How does a binder grip a surface crowded with positive charge? The target, a DUF2218 domain-containing protein from a Solirubrobacterales bacterium, presents a largely helical site where arginines and lysines mingle with histidines and phenylalanines. The binder, a nanobody, must accommodate charged groups, hydrogen-bonding rings and greasy surfaces at close quarters.

Target sequence: MTQITSRAEVTTDKPVAYMRQLCKHFGHKVDASFGDDTGYMQFDFGRCDLHANNGTLTLDVSAADAESHVRMERVIGSHLERFGRRDELSVAWQG

Starting nanobody: QVQLVETGGGLVQPGGSLRLSCAASGFDIEFSDMGWARQVPGKGLEWVSYIDDIGDISYQDSVKGRFTISRDNAKSTVYLQMNSLKPEDTAVYYCATRRFDVSTEEYKPSWGQGTQVTVSS

Predicted starting complex, target first:
């Protein structure tokens, strides 16, 4: 099974805080965890790996099929944009 | 303030259909768990259906195949389409939300006032 992947690089001065917020939010529904500057969220329909660097939160999503991949992008992207509304966060996916 | 207002209840014959609507305000339904519960006369409150913020949908076994939950995020409205209604579906139906609070890591419940559904000949 070939995985379909994409990446978003989100510019923010709070990449660790947003990573933790995402992982905490979904951690009550799915297997999610984080360390100091990395994290992951494992959904039934796909996976997101997170990397927090100075000024950037990197989101790597993967899924087994196109429908699941679109679902991953929509779920992760919309939640981060909602959490970061005050900071005007924008998530753009590149395959 | 969180507010949930149910409409669409009424009297219907067995086999009939009704569509319940739940208008929500004060929060973003797209990022909340939304659902329906019912209070059956002489019984306790029971879950009917929910739709969560990652798109998963669940139904009580007795309504599977007959009821459909859906939502329209732009209208801030959740629906319950009820088909093939039976007398045992008679109840007050409540819209409910459970919003996740990141700071406490707990879901916060809220309920509407309810709408009566009566299925009888």
């Amino acid at each position: 099974m070939t995985q379909i992947t994409s990446r978003a690089e989100v510019t923010t001065d709070k990449p660790v805080a947003y990573m933790r917020q995402l992982c905490k939010h979904f951690g009550h529904k799915v297997d999610a965890s984080f360390g100091d500057d990395t994290g992951y969220m494992q959904f039934d329909f796909g996976r997101c790996d997170l990397h927090a660097n100075n000024g950037t939160l990197t989101l790597d999503v993967s899924a087994a099929d196109a429908e699941s991949h679109v679902r991953m992008e929509r779920v992760i992207g919309s939640h981060l944009e909602r959490f970061g509304r005050r900071d005007e966060l924008s998530v753009a996916w590149q395959g | 303030q969180v507010q949930l207002v149910e409409t669409g209840g009424g009297l219907v014959q067995p086999g009939g259909s009704l569509r319940l609507s739940c208008a929500a305000s004060g929060f973003d339904i797209e990022f909340s768990d939304m659902g329906w519960a019912r209070q059956v006369p002489g019984k306790g409150l029971e879950w009917v259906s929910y739709i969560d913020d990652i798109g998963d949908i669940s139904y009580q076994d007795s309504v599977k195949g007959r009821f459909t939950i859906s939502r329209d995020n732009a209208k801030s409205t959740v629906y319950l389409q009820m088909n093939s209604l039976k007398p045992e579906d008679t109840a007050v139906y409540y819209c409910a939300t459970r919003r996740f609070d990141v700071s406490t890591e707990e879901y916060k419940p809220s309920w509407g006032q309810g709408t009566q559904v009566t299925v009888s000949s």

All structures here are predicted, and every binding outcome is computed from them rather than measured. Numbering runs sequentially along each chain, without an antibody numbering scheme. Each trial alters the parent sequence, meaning the best design so far.

## Trial 1

With D53N/F100M/Y107L, predicted binding weakens. In the parent sequence, Asp53 of CDR2 forms a salt bridge with target Lys29 and hydrogen bonds with His25 and His79. In CDR3, Phe100 rests against target His25 and His28, while Tyr107 hydrogen-bonds to Lys29. The changes remove a charge and both rings. The variant cannot be placed reliably on the target, and the blame cannot be divided among them.

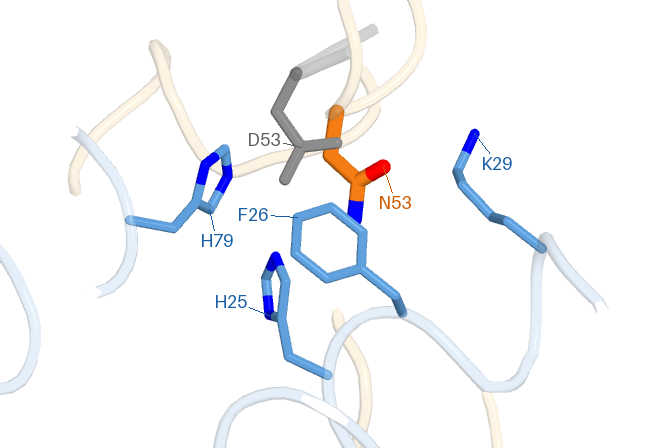
D53N beside target His25, Phe26, Lys29 and His79, with the old side chain gray, the new one orange and target residues blue. The close-ups each come from a single predicted structure, whose polar contacts are dashed; the description keeps to bonds found in a majority of the models.

## Trial 2

Variant F31A shows a loss in predicted affinity. Phe31, in CDR1, lies against target Ser78, His79 and Arg82. Alanine leaves only a methyl group to cover that surface, and the binding mode becomes uncertain. Because this change comes alone, we can infer that the ring matters.

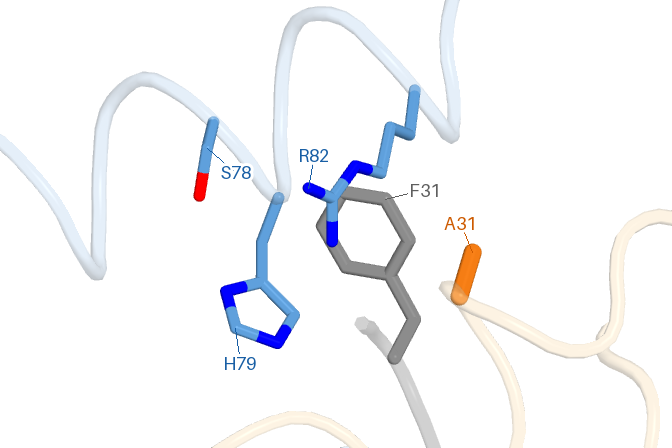
F31A with target Ser78, His79 and Arg82.

## Trial 3

The binder bearing D28W/F31D/D56E underperforms the parent sequence in the prediction. Asp28 of CDR1 gives up the charge that pairs with target Arg82, and the Phe31 ring becomes a small acid. Asp56 of CDR2, the partner of target Arg71, keeps its charge but lengthens. No dependable pose emerges. Losing the ring may be explanation enough, though the other changes could contribute.

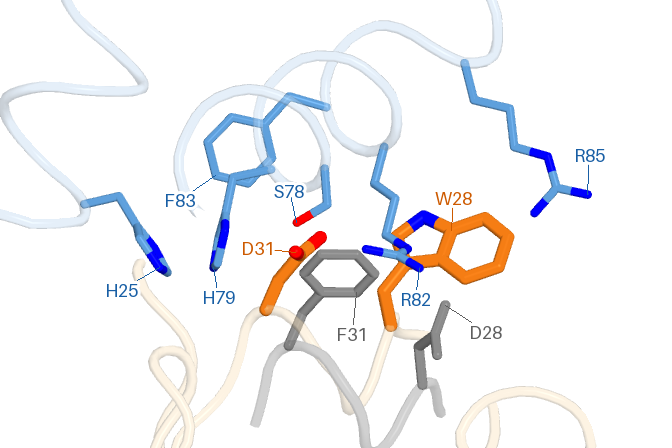
F31D and D28W near target Ser78, His79, Arg82 and Arg85.

## Trial 4

Applied to the parent sequence, D33W/F100L is predicted to be roughly neutral for binding. Asp33 of CDR1 has a salt bridge to target Lys29, whereas tryptophan finds no lasting partner. Leu100 only grazes target His25 and Phe83, in place of phenylalanine's packing on His25 and His28. The binder's Tyr107 also loses its hydrogen bond to Lys29. The contacts do not explain why these losses cost so little, and the changes are not kept.

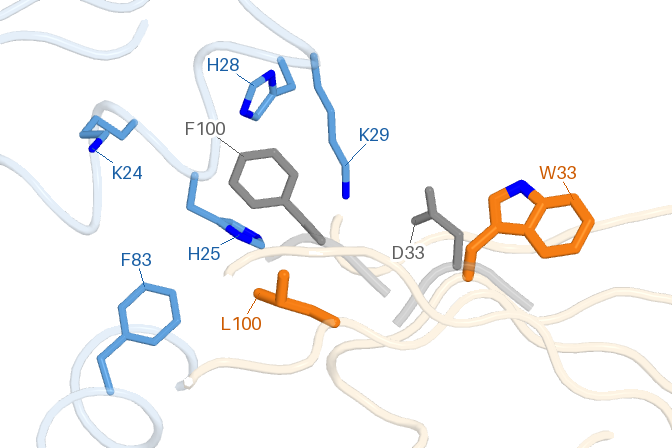
F100L and D33W among target His25, His28, Lys29 and Phe83.

## Trial 5

The change F31R brings a decline in predicted binding. Arginine replaces the ring lying on target Ser78, His79 and Arg82, and the model no longer settles on a clear arrangement. Length alone apparently cannot stand in for the ring, and a positive charge beside Arg82 may add repulsion.

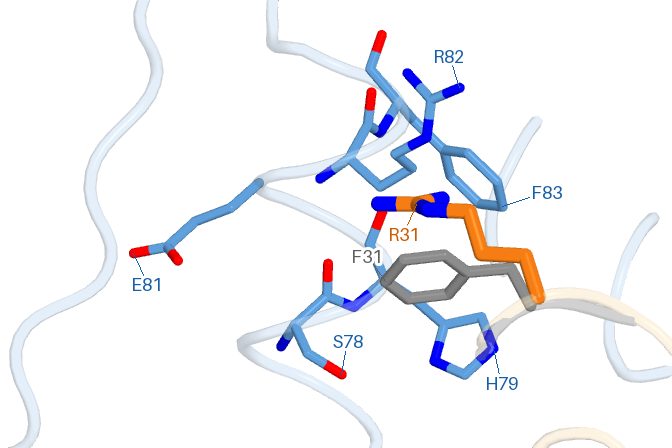
F31R, overlaid on the earlier design's pose, near target Ser78, His79 and Arg82.

## Trial 6

The expected effect of D28Q/D53H/I54D on binding is negative. The binder loses the acids that pair with target Arg82 and Lys29. Ile54 of CDR2 normally nestles against target Phe26 and Phe43, with a backbone hydrogen bond to Arg71, and aspartate would be costly to bury beside those rings. Any of these changes could be responsible, and the pose is too doubtful to tell us which.

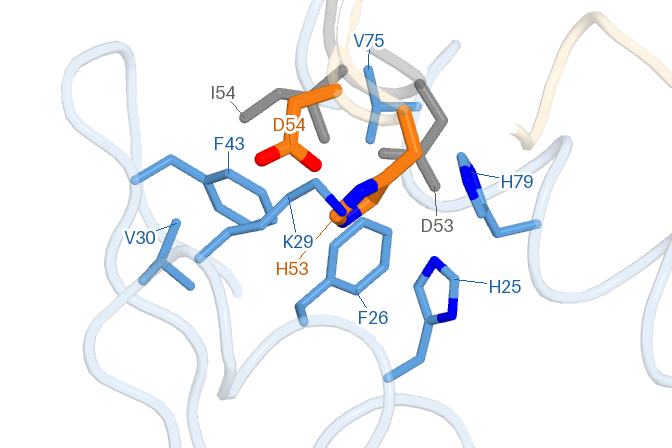
I54D and D53H, overlaid on the earlier design's pose, near target His25, Phe26, Lys29, Phe43 and His79.

## Trial 7

With V102F/E106R/P109L, all in CDR3, predicted binding improves. Val102 touches only target Gln21, while the larger phenylalanine also reaches His25 and Phe83. Positions 106 and 109 make no persistent target contact before or after. Added aromatic packing is the most visible explanation, but the other changes might reshape the loop, so the credit stays shared. This variant becomes the parent sequence.

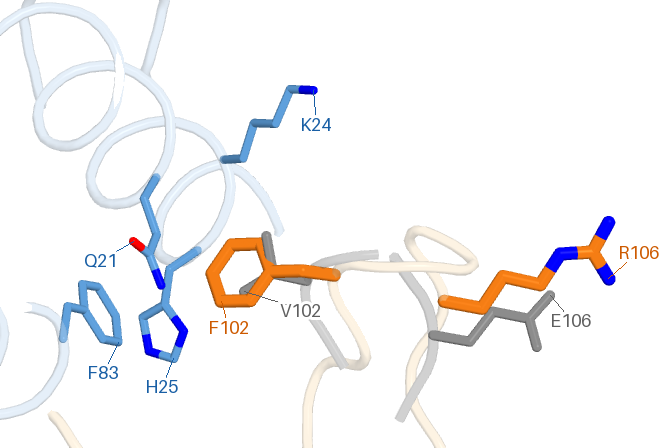
V102F and E106R with target Gln21, Lys24, His25 and Phe83.

## Trial 8

Variant D53E/F100E shows a loss in computed affinity. Glu53 still hydrogen-bonds to target His25 and touches Lys29 and His79, but lacks aspartate's salt bridge to the former and hydrogen bond to the latter. Glu100 trades ring packing for a hydrogen bond to His25.

Elsewhere, binder Glu30 gains a hydrogen bond to target Ser78, but Phe102 leaves Gln21 and Tyr107 leaves His28 and Lys29. Even on a basic surface, it seems, an acid needs the right reach and location.

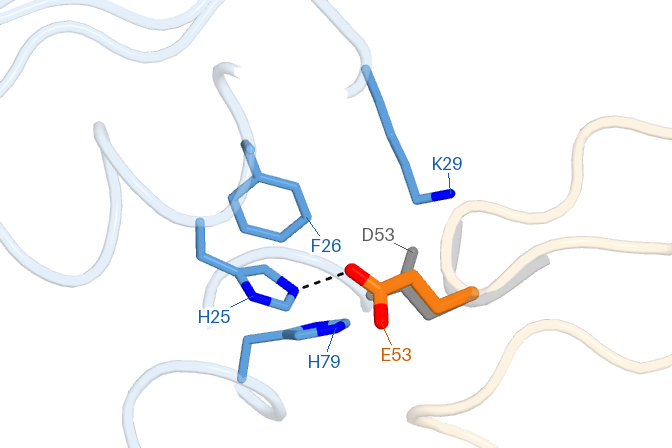
D53E with target His25, Phe26, Lys29 and His79.

## Trial 9

The binder bearing Y107N outperforms the parent sequence by a wide predicted margin. Tyrosine lies on target His28 and hydrogen-bonds to Lys29. Asparagine instead bonds to the backbone of Lys24 and His25, and to the His25 and His28 side chains. Its compact amide can both donate and accept hydrogen bonds, which probably allows a closer fit.

The neighbors adjust too: binder Asp33 gains a hydrogen bond to target His28, Arg98 settles against that ring, and Phe100 shifts from His28 toward Gln21. Y107N is carried forward.

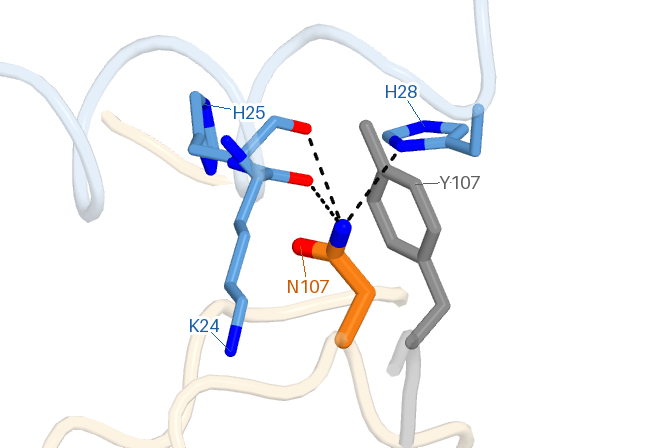
Y107N with target Lys24, His25 and His28, the old binder overlaid on the new pose.

## Trial 10

Applied to the new parent sequence, F31N strongly disfavors predicted binding. Asparagine is small and polar, and probably cannot replace the broad face that Phe31 offers target Ser78, His79 and Arg82. The variant has no trustworthy pose. An amide that suits position 107 need not suit another position.

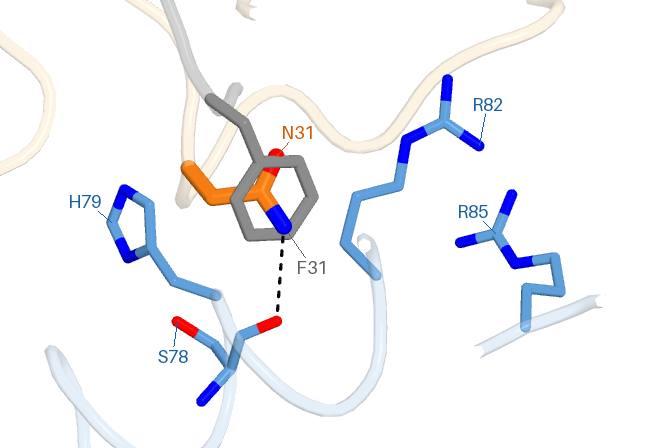
F31N near target Ser78, His79, Arg82 and Arg85.

## Trial 11

The changes F31Y/D33Y/D56T bring a steep decline in predicted binding. Tyr31 keeps a ring but adds a hydroxyl. Tyr33 removes the acid that engages target His28 and Lys29, and Thr56 removes the one paired with Arg71. The model cannot dock this variant with confidence, so we cannot judge the hydroxyl apart from the lost charges.

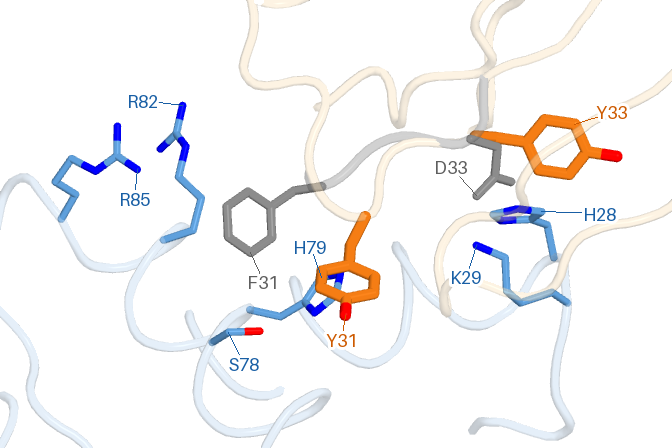
F31Y and D33Y, overlaid on the earlier design's pose, near target His28, Lys29, Ser78, His79 and Arg82.

## Trial 12

The expected effect of D28G on binding is strongly negative. In the current parent sequence, Asp28 lies against target Arg82 and forms salt bridges with both Arg82 and Arg85. Glycine holds neither. The lost charge pairing is the likely cause, although glycine may also loosen CDR1.

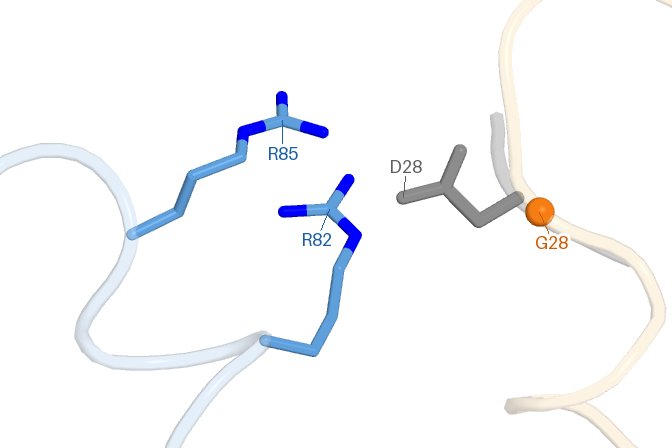
D28G with target Arg82 and Arg85.

## Trial 13

With F31W/D56N, predicted binding weakens sharply. Tryptophan covers the same target residues as Phe31, namely Ser78, His79 and Arg82. Asn56 still reaches target Arg71, but through a hydrogen bond instead of a salt bridge. Meanwhile binder Asp28 loses its packing on Arg82 and its bridge to Arg85, and Phe100 loses touch with Phe83. The bulkier ring may displace its neighbors, the missing charge may matter, or both.

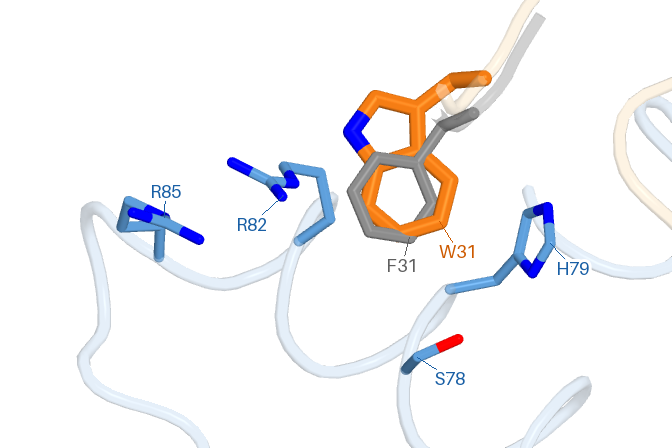
F31W with target Ser78, His79, Arg82 and Arg85.

## Trial 14

Variant R98K shows a large loss in predicted affinity. Arg98, in CDR3, leans on target His28, whereas lysine makes no stable contact. Binder Asp33 loses its hydrogen bond to His28, Phe100 moves from Gln21 and Phe83 back to His28, and Phe102 picks up His25. Since the charge is unchanged, the likelier issue is how well the side chain packs and supports its neighbors.

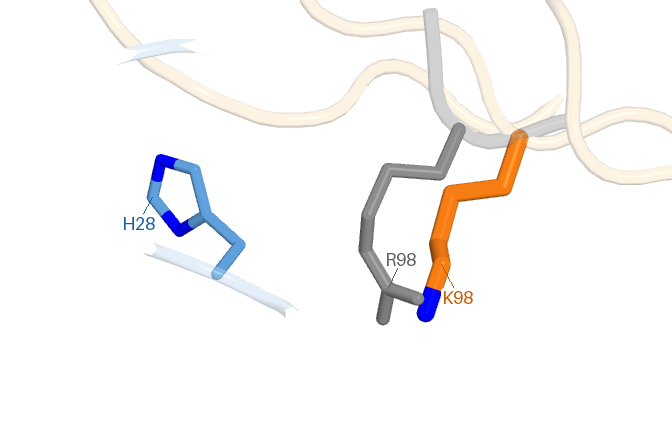
R98K beside target His28.

## Trial 15

The binder bearing D52E/R98L outperforms the parent sequence in the prediction. Asp52 of CDR2 only brushes target Lys29, but the longer glutamate lies along it and forms a salt bridge. Leu98 preserves the packing on target His28, suggesting that this contact needs no positive charge. Binder Ile54 slips away from target Phe43 and Phe45, yet the balance is favorable. Neither change is tested alone, and both are carried forward.

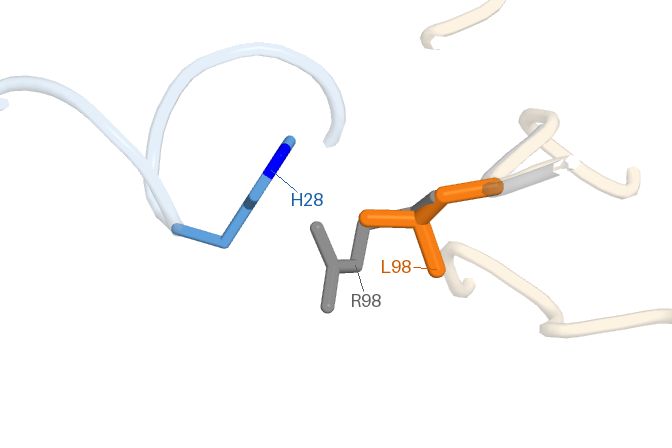
R98L beside target His28.

## Trial 16

Applied to this parent sequence, D33H strongly disfavors predicted binding. Asp33 hydrogen-bonds to target His28 and pairs with Lys29. Histidine is bulkier and lacks the negative charge, and the pose becomes unreliable. Recall that D33W/F100L is tolerated in trial 4, before the bond to His28 appears. Asp33 may therefore matter mainly within the network that forms with Y107N.

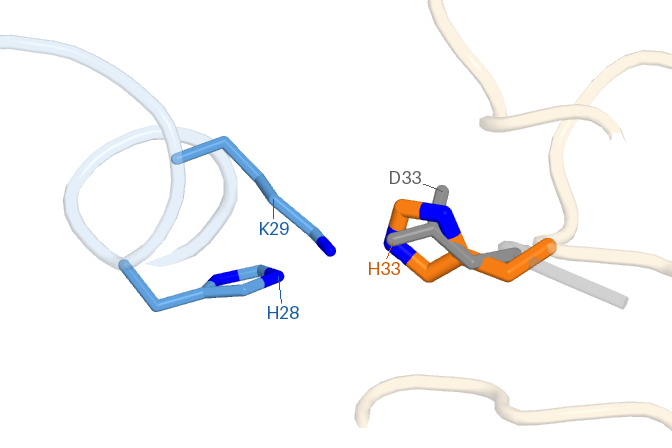
D33H near target His28 and Lys29.

## What the target asks of a binder

The best design comes from trial 15 and carries D52E/R98L/V102F/E106R/Y107N/P109L. It is predicted to bind far better than the starting nanobody, and its interface is modelled with confidence.

Final sequence: QVQLVETGGGLVQPGGSLRLSCAASGFDIEFSDMGWARQVPGKGLEWVSYIEDIGDISYQDSVKGRFTISRDNAKSTVYLQMNSLKPEDTAVYYCATLRFDFSTERNKLSWGQGTQVTVSS

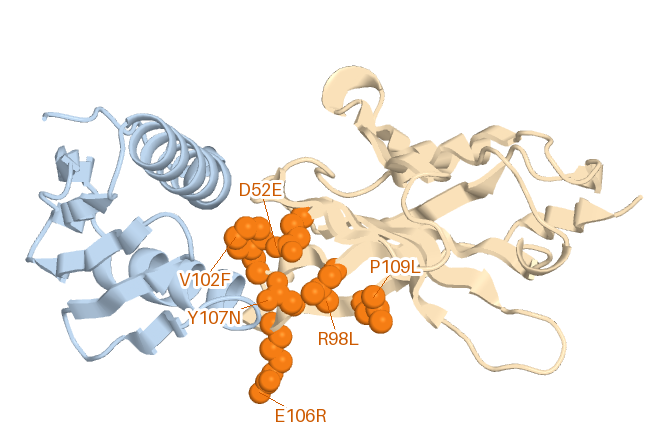
The final complex, with the target pale blue, the binder pale orange and side chains that differ from the start as orange spheres.

The predictions favor acids placed precisely against the target's basic residues. Binder Asp28 meets Arg82 and Arg85, Asp56 meets Arg71, and Asp33, Glu52 and Asp53 gather around Lys29, with Asp53 also bonding to His25 and His79. Single changes support Asp28 and Asp33, while the evidence for the others comes from combinations. Binder Glu105, never varied, pairs with target Arg20 and Lys24 in the final model.

Between the charges, the models favor nonpolar packing. Phe31 covers target Ser78, His79 and Arg82, and every variant that replaces it fares worse. Ile54 sits on Phe26 and Val75, Leu98 on His28, and Phe100 and Phe102 on Phe83, with Phe100 extending to Gln21, Lys24 and His25. Position 107 does best with a small amide bonding to target His25 and His28.

The predictions argue against small or charged residues at position 31, removing the acids at 28 or 33 from this final network, and lysine at 98. They also caution against assuming that like replaces like: aspartate to glutamate accompanies a predicted gain at position 52 and a predicted loss at neighboring 53.